# A nanobody against a cyclin-like domain-containing protein

Our target is a cyclin-like domain-containing protein from Clastoptera arizonana.

Target sequence: MYNSSTHFKNWTLSCEEDLLWKKLNVNIKYIKKLKETKGINDEFLLSAIEEQTIVQHYKIKLYDFCKRMVPKLPQNVINTAFHYYERFFLTVSVMEHHPKEILVTCVYLAAKIEEFFLPLFKFVANLKGNQENAREVILSKEIVILEYLNFNLVVYHPFKPLDGFFIHLKVGI

Starting nanobody, numbered sequentially rather than by an antibody scheme: EVQLVESGGGLVQTGDSLRLSCAASGSTLDFPIMAWFRQAPGKQRELVARVNLLGSTKYADFAKVRFTISRDTAKQTVYLQMSSLRPEDTAVYYCAVTEGFEPYWGQGTQVTVSS

Predicted structure:
């Protein structure tokens, strides 16, 4: 039985180091972009660790939102929304796109991709605040998410042992 | 539009304490960073302290021992508890938050510490 705790532990540490390295690179790249284009004050910049903890915080909010949605979401929609959210923030800084806007848009996009009928006006009724503004944000961020997922899925797929989940689930079957 | 309202400034004596408050409105987003800056006459605006949305803090060296930043996310409010105030703490204190690519600033509240 191949279950050496030392071997499994070393594999787990390698995957965690790769994730941290990717998030550090995303943070560094975005900070460089901001300094070159905006001259932003360092005191308003988040560290990579801060970004990671913020992403995890809004992942809990994503779960809570999915559980409170009307109409009730199928589990496959929820799972796909989590997948989109996690993939997006592997390559995008929270300073560039706020996780609250991304998470709601991931749910809407997941419903569309999983073919769960959910008109936009019904979706935005689940959101607090101005529904017309929410509609505009969702339509805008939907395009952003699709661009980042498709580009990153193509670029990162050769470096991961897992299949291109996003593409193979919808195109290859 | 994000709007910030500072309160709690005033005239105090050396050794006194003050608590500054800043209430933010006009956004449904949790601000990634809320901060206090200060600007003394003839000086550049400088960080006092900042706090992220999860409560992680950063302080200027002069503030580390005497000042405490905190936030109430439900109220969209950031606080600065100032202790053992000194005349050199006399400044206009500004609240700042981030949303998107640029910070938003309050109008400032005057803190004056007399000998």
């Amino acid at each position: 039985m191949y279950n050496s705790s030392t071997h499994f532990k070393n594999w787990t540490l390698s995957c965690e180091e790769d994730l941290l390295w990717k998030k550090l690179n995303v943070n560094i790249k975005y900070i460089k972009k901001l300094k070159e284009t905006k001259g932003i004050n360092d005191e308003f910049l988040l560290s990579a660790i801060e970004e990671q903890t913020i992403v995890q915080h809004y992942k809990i909010k994503l779960y809570d939102f999915c559980k409170r949605m009307v109409p009730k979401l199928p589990q496959n929609v929820i799972n796909t929304a989590f997948h989109y959210y996690e993939r997006f923030f592997l390559t995008v800084s929270v300073m560039e796109h706020h996780p609250k806007e991304i998470l709601v848009t991931c749910v809407y996009l997941a419903a569309k991709i999983e073919e769960f009928f959910l008109p936009l006006f019904k979706f935005v009724a689940n959101l607090k605040g101005n529904q017309e503004n929410a509609r505009e944000v969702i339509l805008s961020k939907e395009i952003v998410i699709l661009e980042y997922l498709n580009f990153n899925l193509v670029v990162y797929h050769p470096f991961k042992p897992l299949d291109g989940f996003f593409i193979h689930l919808k195109v290859g079957i | 539009e994000v709007q910030l309202v500072e309160s709690g400034g005033g005239l105090v004596q050396t050794g006194d304490s003050l608590r500054l408050s800043c209430a933010a409105s006009g956004s449904t987003l949790d601000f990634p960073i809320m901060a206090w800056f200060r600007q003394a006459p003839g000086k550049q605006r400088e960080l006092v302290a900042r706090v992220n949305l999860l409560g992680s803090t950063k302080y200027a060296d002069f503030a580390k021992v005497r000042f405490t930043i905190s936030r109430d996310t439900a109220k969209q409010t950031v606080y600065l508890q100032m202790s053992s105030l000194r005349p050199e703490d006399t400044a206009v204190y500004y609240c700042a938050v981030t949303e998107g690519f640029e910070p938003y600033w309050g109008q400032g509240t005057q803190v004056t510490v007399s000998s």

Every structure and outcome here is computed by a model, and none is measured.

## Round 1: N52Q

We begin in the binder's CDR2, where N52 hydrogen-bonds to target E50. Lengthening it to glutamine is predicted to be tolerated, with no real gain, so we keep the starting design. Q52 only grazes target L46, E50 and I54, which suggests that the hydrogen bond is dispensable.

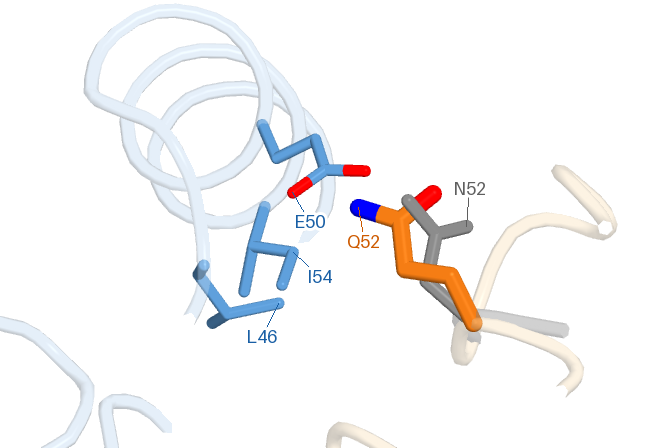
N52Q beside target L46, E50 and I54, with the old side chain gray, the new one orange and target residues blue. These views use one predicted model apiece and draw its polar contacts as dashes; the text follows the consensus of the predictions, so the two can differ.

## Round 2: R50T and F101G

Binder R50, in CDR2, forms a salt bridge with target E50, while F101, in CDR3, rests against target Y30 and L34. Shrinking both is predicted to diminish binding, and we set the pair aside. Both new residues make only glancing contact, although binder E102 gains a salt bridge to target K38. Either loss could be responsible.

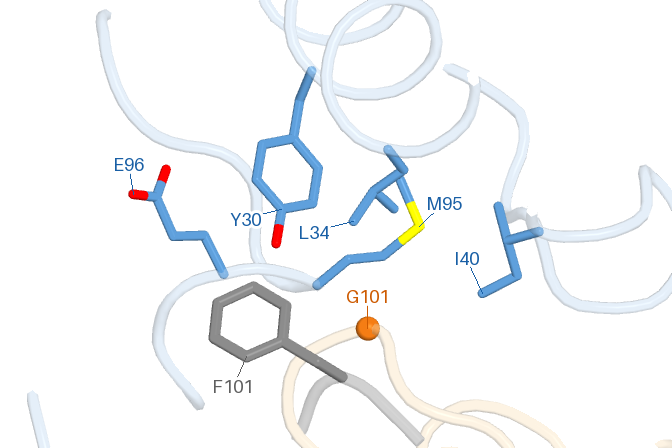
F101G with target Y30, L34, I40, M95 and E96.

## Round 3: L29F and F101N

In CDR1, L29 lies against target H98, K100 and E101. We pair its substitution with another at F101, the neighbor of target Y30 and L34. The result is inferior by the score and is dropped. F29 loses target E101, while N101 hydrogen-bonds to Y30 and still touches L34. Binder L54 also slips off target I54 and H57, so the cost may lie away from either substitution.

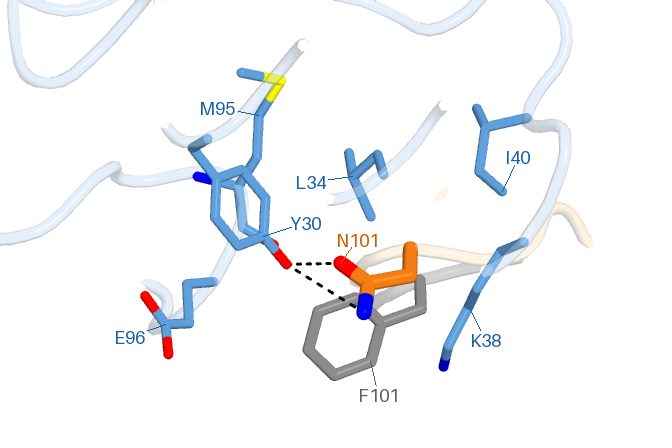
F101N with target Y30, L34, K38, I40, M95 and E96.

## Round 4: D30N and L54S

Binder D30, in CDR1, hydrogen-bonds to target Y58 and makes a backbone hydrogen bond with H98. L54, in CDR2, sits on the target helix at T53, I54 and H57. This pair is predicted to be severely damaging, so the running best stands. N30 keeps the backbone bond but loses Y58. S54 retains leucine's neighbors, though a serine presumably buries less nonpolar surface. We cannot divide the blame.

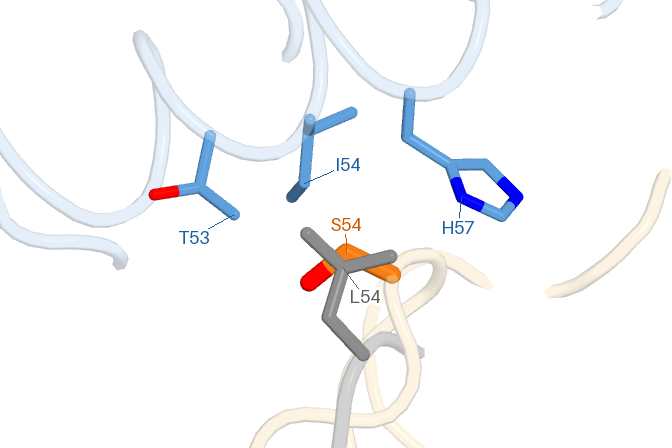
L54S with target T53, I54 and H57.

## Round 5: L29M and G100K

We return to L29, against target H98, K100 and E101, and also change CDR3's G100, which just brushes target M95. The score is essentially level, and neither substitution is kept. M29 holds H98 and E101, while the new lysine finds no lasting partner. Binder E102 gains a salt bridge to target K38 as binder P103 leaves F44, so small gains and losses may cancel.

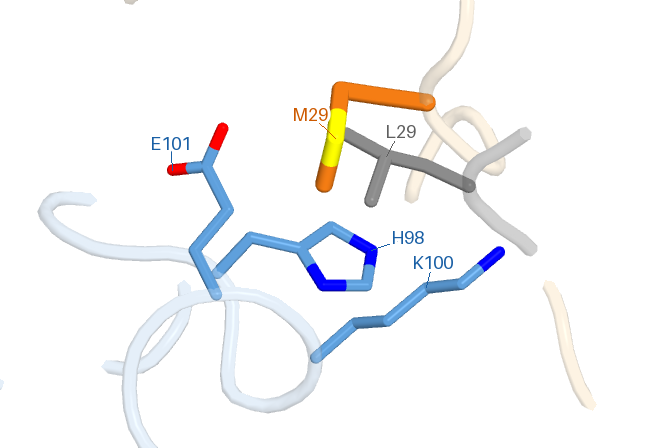
L29M with target H98, K100 and E101.

## Round 6: L54K

Now binder L54 changes alone, at its seat on target T53, I54 and H57. Lysine is predicted to diminish binding sharply and is discarded. Of those three neighbors it keeps only T53. Together with the serine variant, this suggests that the patch prefers a nonpolar side chain.

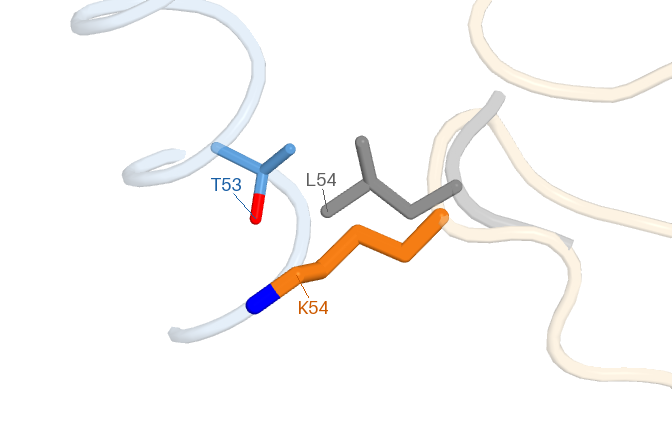
L54K near target T53, with the old binder laid onto the new pose.

## Round 7: L53R

Next door in CDR2, L53 nestles against target I54, H57 and Y58. Arginine here is far inferior by the score, and leucine stays. The model cannot place this binder reliably, so we have no new contacts to read. Plausibly, a long, charged side chain is hard to accommodate among aliphatic and aromatic neighbors.

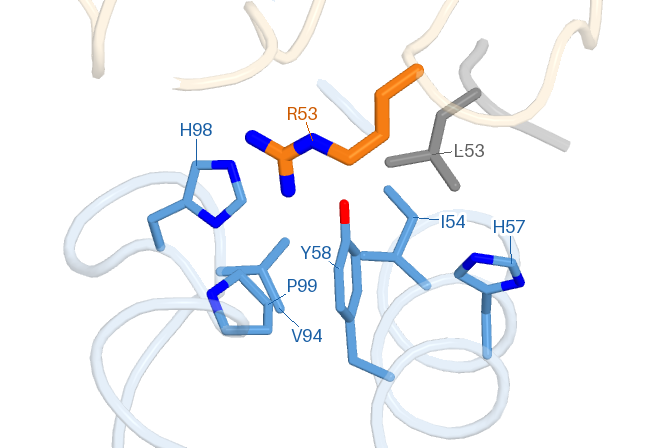
L53R with target I54, H57, Y58, V94, H98 and P99.

## Round 8: T28D and F101I

T28, in CDR1, makes a backbone hydrogen bond with target K100, and binder F101 leans on Y30 and L34. Together these substitutions are predicted to boost binding, giving us a new running best. D28 preserves the backbone bond, while I101 touches target L34 and K38. A negative charge near the target's K100 might help, but no salt bridge appears, and we cannot credit either substitution alone.

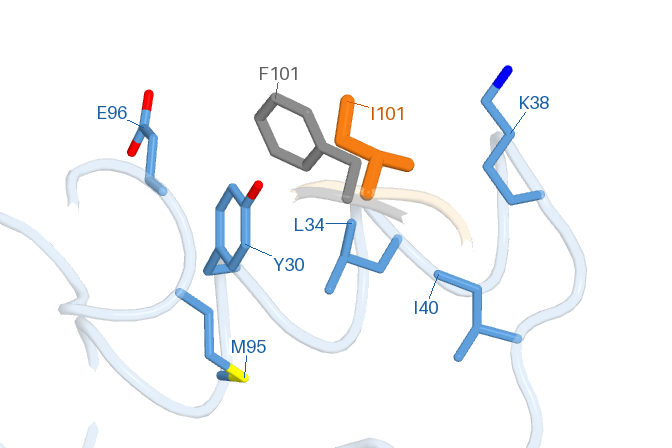
F101I with target Y30, L34, K38, I40, M95 and E96.

## Round 9: E99L and I101N

Both substitutions are in CDR3, where E99 has no stable partner and I101 touches target L34 and K38. The combination is superior by the score, and we carry it forward. L99 merely skims target H98. N101 lies against Y30 and L34 and forms a backbone-to-backbone hydrogen bond with target M95, which may steady the loop. Removing an unpaired charge could also help. Remember that N101 was part of an inferior pair in round 3, so its company seems to matter.

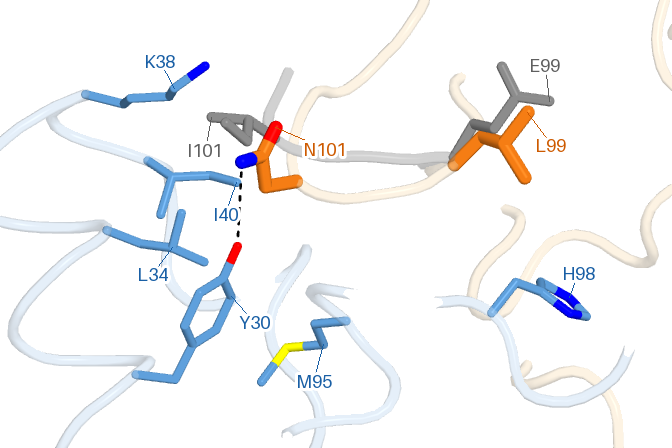
I101N and E99L with target Y30, L34, K38, I40, M95 and H98.

## Round 10: G100V

Between those positions sits binder G100, in faint contact with target M95. Valine is predicted to be tolerated but no better, so glycine remains. V100 spreads over target M95, E96, H97 and H98. Notice that added contact need not improve a design; the contacts alone do not explain the flat result.

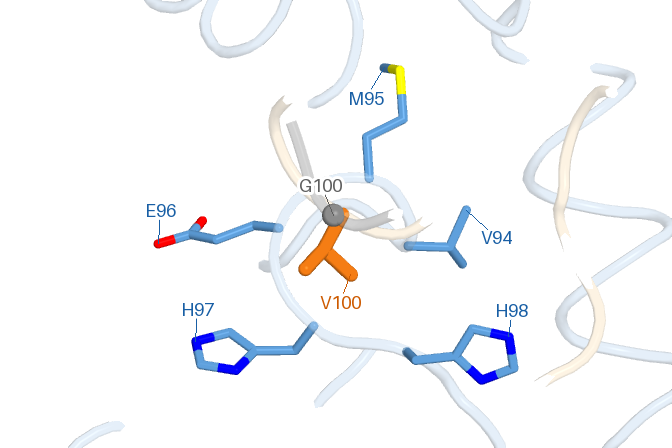
G100V with target V94, M95, E96, H97 and H98.

## Round 11: L53F and K58S

In CDR2, L53 now touches target I54 and Y58, and K58 forms a salt bridge with target E43. Replacing both is predicted to be highly damaging, and we keep neither. F53 trades Y58 for target E50 and T53, while S58 loses the salt bridge. Binder R50, L54 and N101 also each give up a contact. The bulky ring may shift the binder, the missing charge may loosen it, or both.

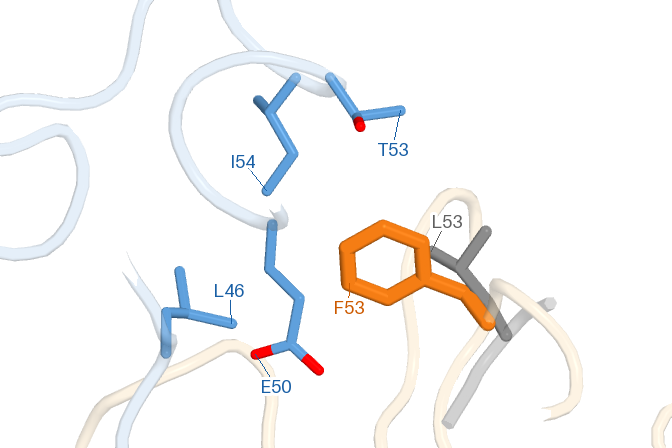
L53F with target L46, E50, T53 and I54, with the old binder laid onto the new pose.

## Round 12: R50M

Binder R50 pairs with target E50 and, in this design, hydrogen-bonds to the backbone of target L45. Methionine is predicted to diminish binding greatly, so arginine stays. No trustworthy bound arrangement emerges. Methionine offers much of arginine's length without its charge or hydrogen-bond donors, which suggests that the polar tip is what counts.

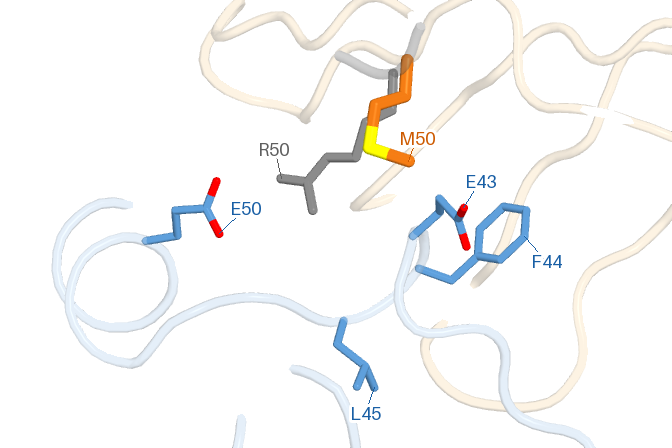
R50M with target E43, F44, L45 and E50.

## Round 13: P32L

Back in CDR1, P32 scarcely reaches target L46 and H98. Leucine is predicted to be advantageous and joins the running best. L32 settles against target L46, V94, M95 and H98, probably filling a largely nonpolar hollow that proline left open. Elsewhere, binder R50 gains contact with target E43 and binder E102 with I40, while N101 lets go of L34.

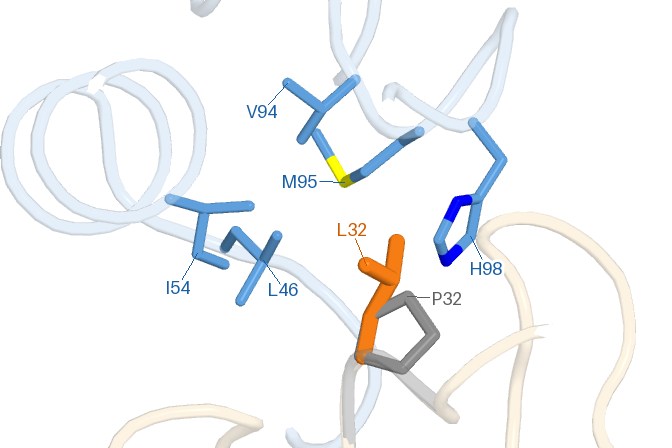
P32L with target L46, I54, V94, M95 and H98.

## Round 14: L32F and T98G

We now enlarge L32, among target L46, V94, M95 and H98, and remove the side chain of CDR3's T98, which rests on target F44. By the score it is a draw, and the running best is unchanged. F32 exchanges M95 for target I54 and P99. G98 nearly loses F44, but binder A35 picks it up. The hollow appears to accept a ring, though the paired substitution could mask a gain or a loss.

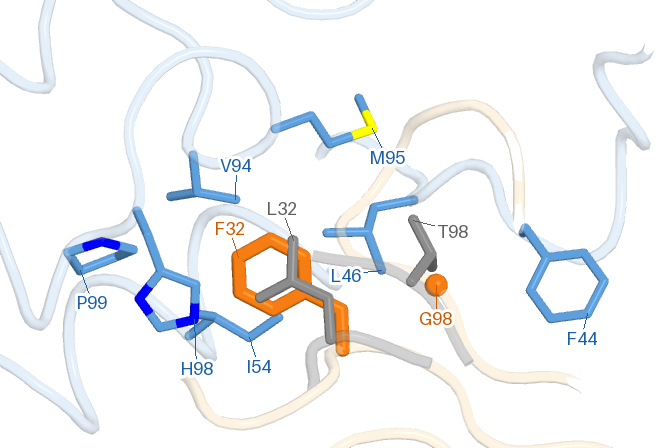
L32F and T98G with target F44, L46, I54, V94, M95, H98 and P99.

## Round 15: L32D and E102W

Again we change L32, in its hollow by target L46 and V94, this time with CDR3's E102, which lies against target K38 and I40. This design is markedly inferior by the score and is dropped. D32 hydrogen-bonds to target H98 and touches L46 and I54, but loses V94 and M95, while W102 finds no stable contact. Binder D28 also loses its bond to target K100, and L29 leaves H98 and E101. Burying a charge may disturb CDR1, although the tryptophan could share the blame.

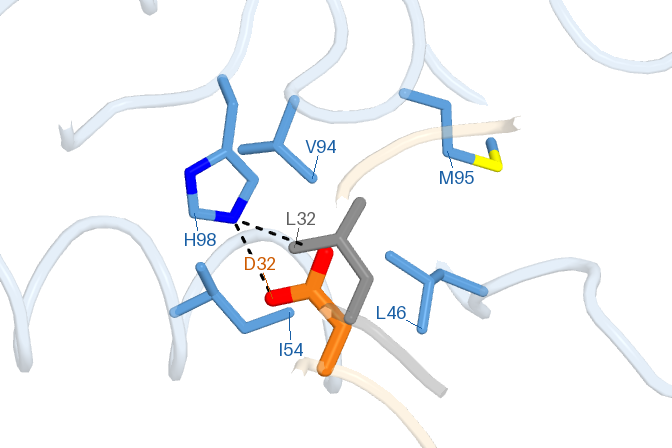
L32D with target L46, I54, V94, M95 and H98.

## Round 16: R50Y

Binder R50 now hydrogen-bonds to the backbones of target E43 and L45, alongside its salt bridge to E50. Tyrosine is predicted to be damaging, and we retain arginine. Y50 manages a hydrogen bond to target E50 but loses the rest. As with threonine and methionine, a neutral side chain seems a poor substitute on this acidic surface.

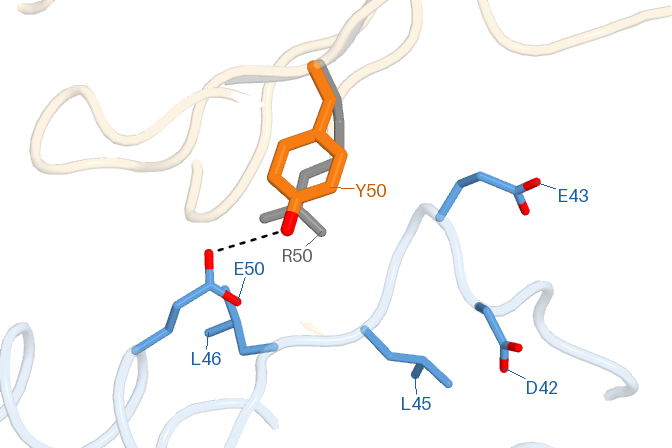
R50Y with target D42, E43, L45, L46 and E50.

## What this target wants

The best design overall comes from round 13 and carries T28D, P32L, E99L and F101N. It is far superior to the start by the score, and its interface is predicted with confidence.

Final sequence: EVQLVESGGGLVQTGDSLRLSCAASGSDLDFLIMAWFRQAPGKQRELVARVNLLGSTKYADFAKVRFTISRDTAKQTVYLQMSSLRPEDTAVYYCAVTLGNEPYWGQGTQVTVSS

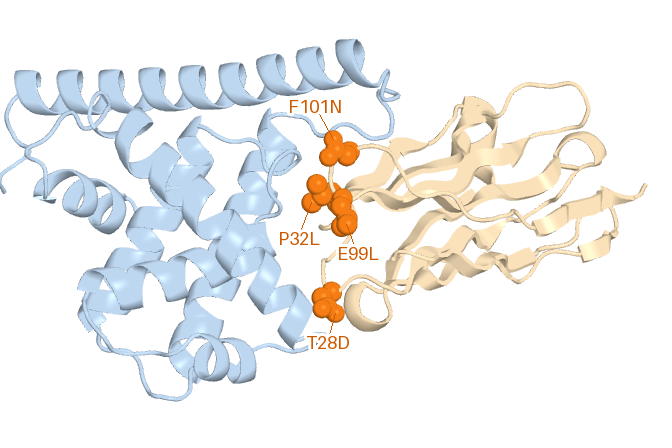
The final complex, with the target pale blue, the binder pale orange and side chains that differ from the start as orange spheres.

The predictions favor arginine at binder position 50, facing target E50 and the backbone of the neighboring loop. They favor leucines at binder 53 and 54 against the target helix from T53 to Y58, and a sizeable nonpolar residue at 32, beside target L46, V94 and M95. Binder D30, bonded to target Y58, and binder K58, paired with target E43, look worth keeping, although neither was changed alone.

Target F44 is surrounded by binder I33, F37, A96, T98, P103 and W105, a mostly nonpolar cradle that went largely untested. Binder D28, L99 and N101 arrived in favorable pairs, so their individual value is uncertain, and the latter two are not among the final design's firm contacts. Positions 52 and 100 appear forgiving.

Above all, the predictions argue against neutralizing binder position 50, against placing a charge at 53 or 54, and probably against burying one at 32.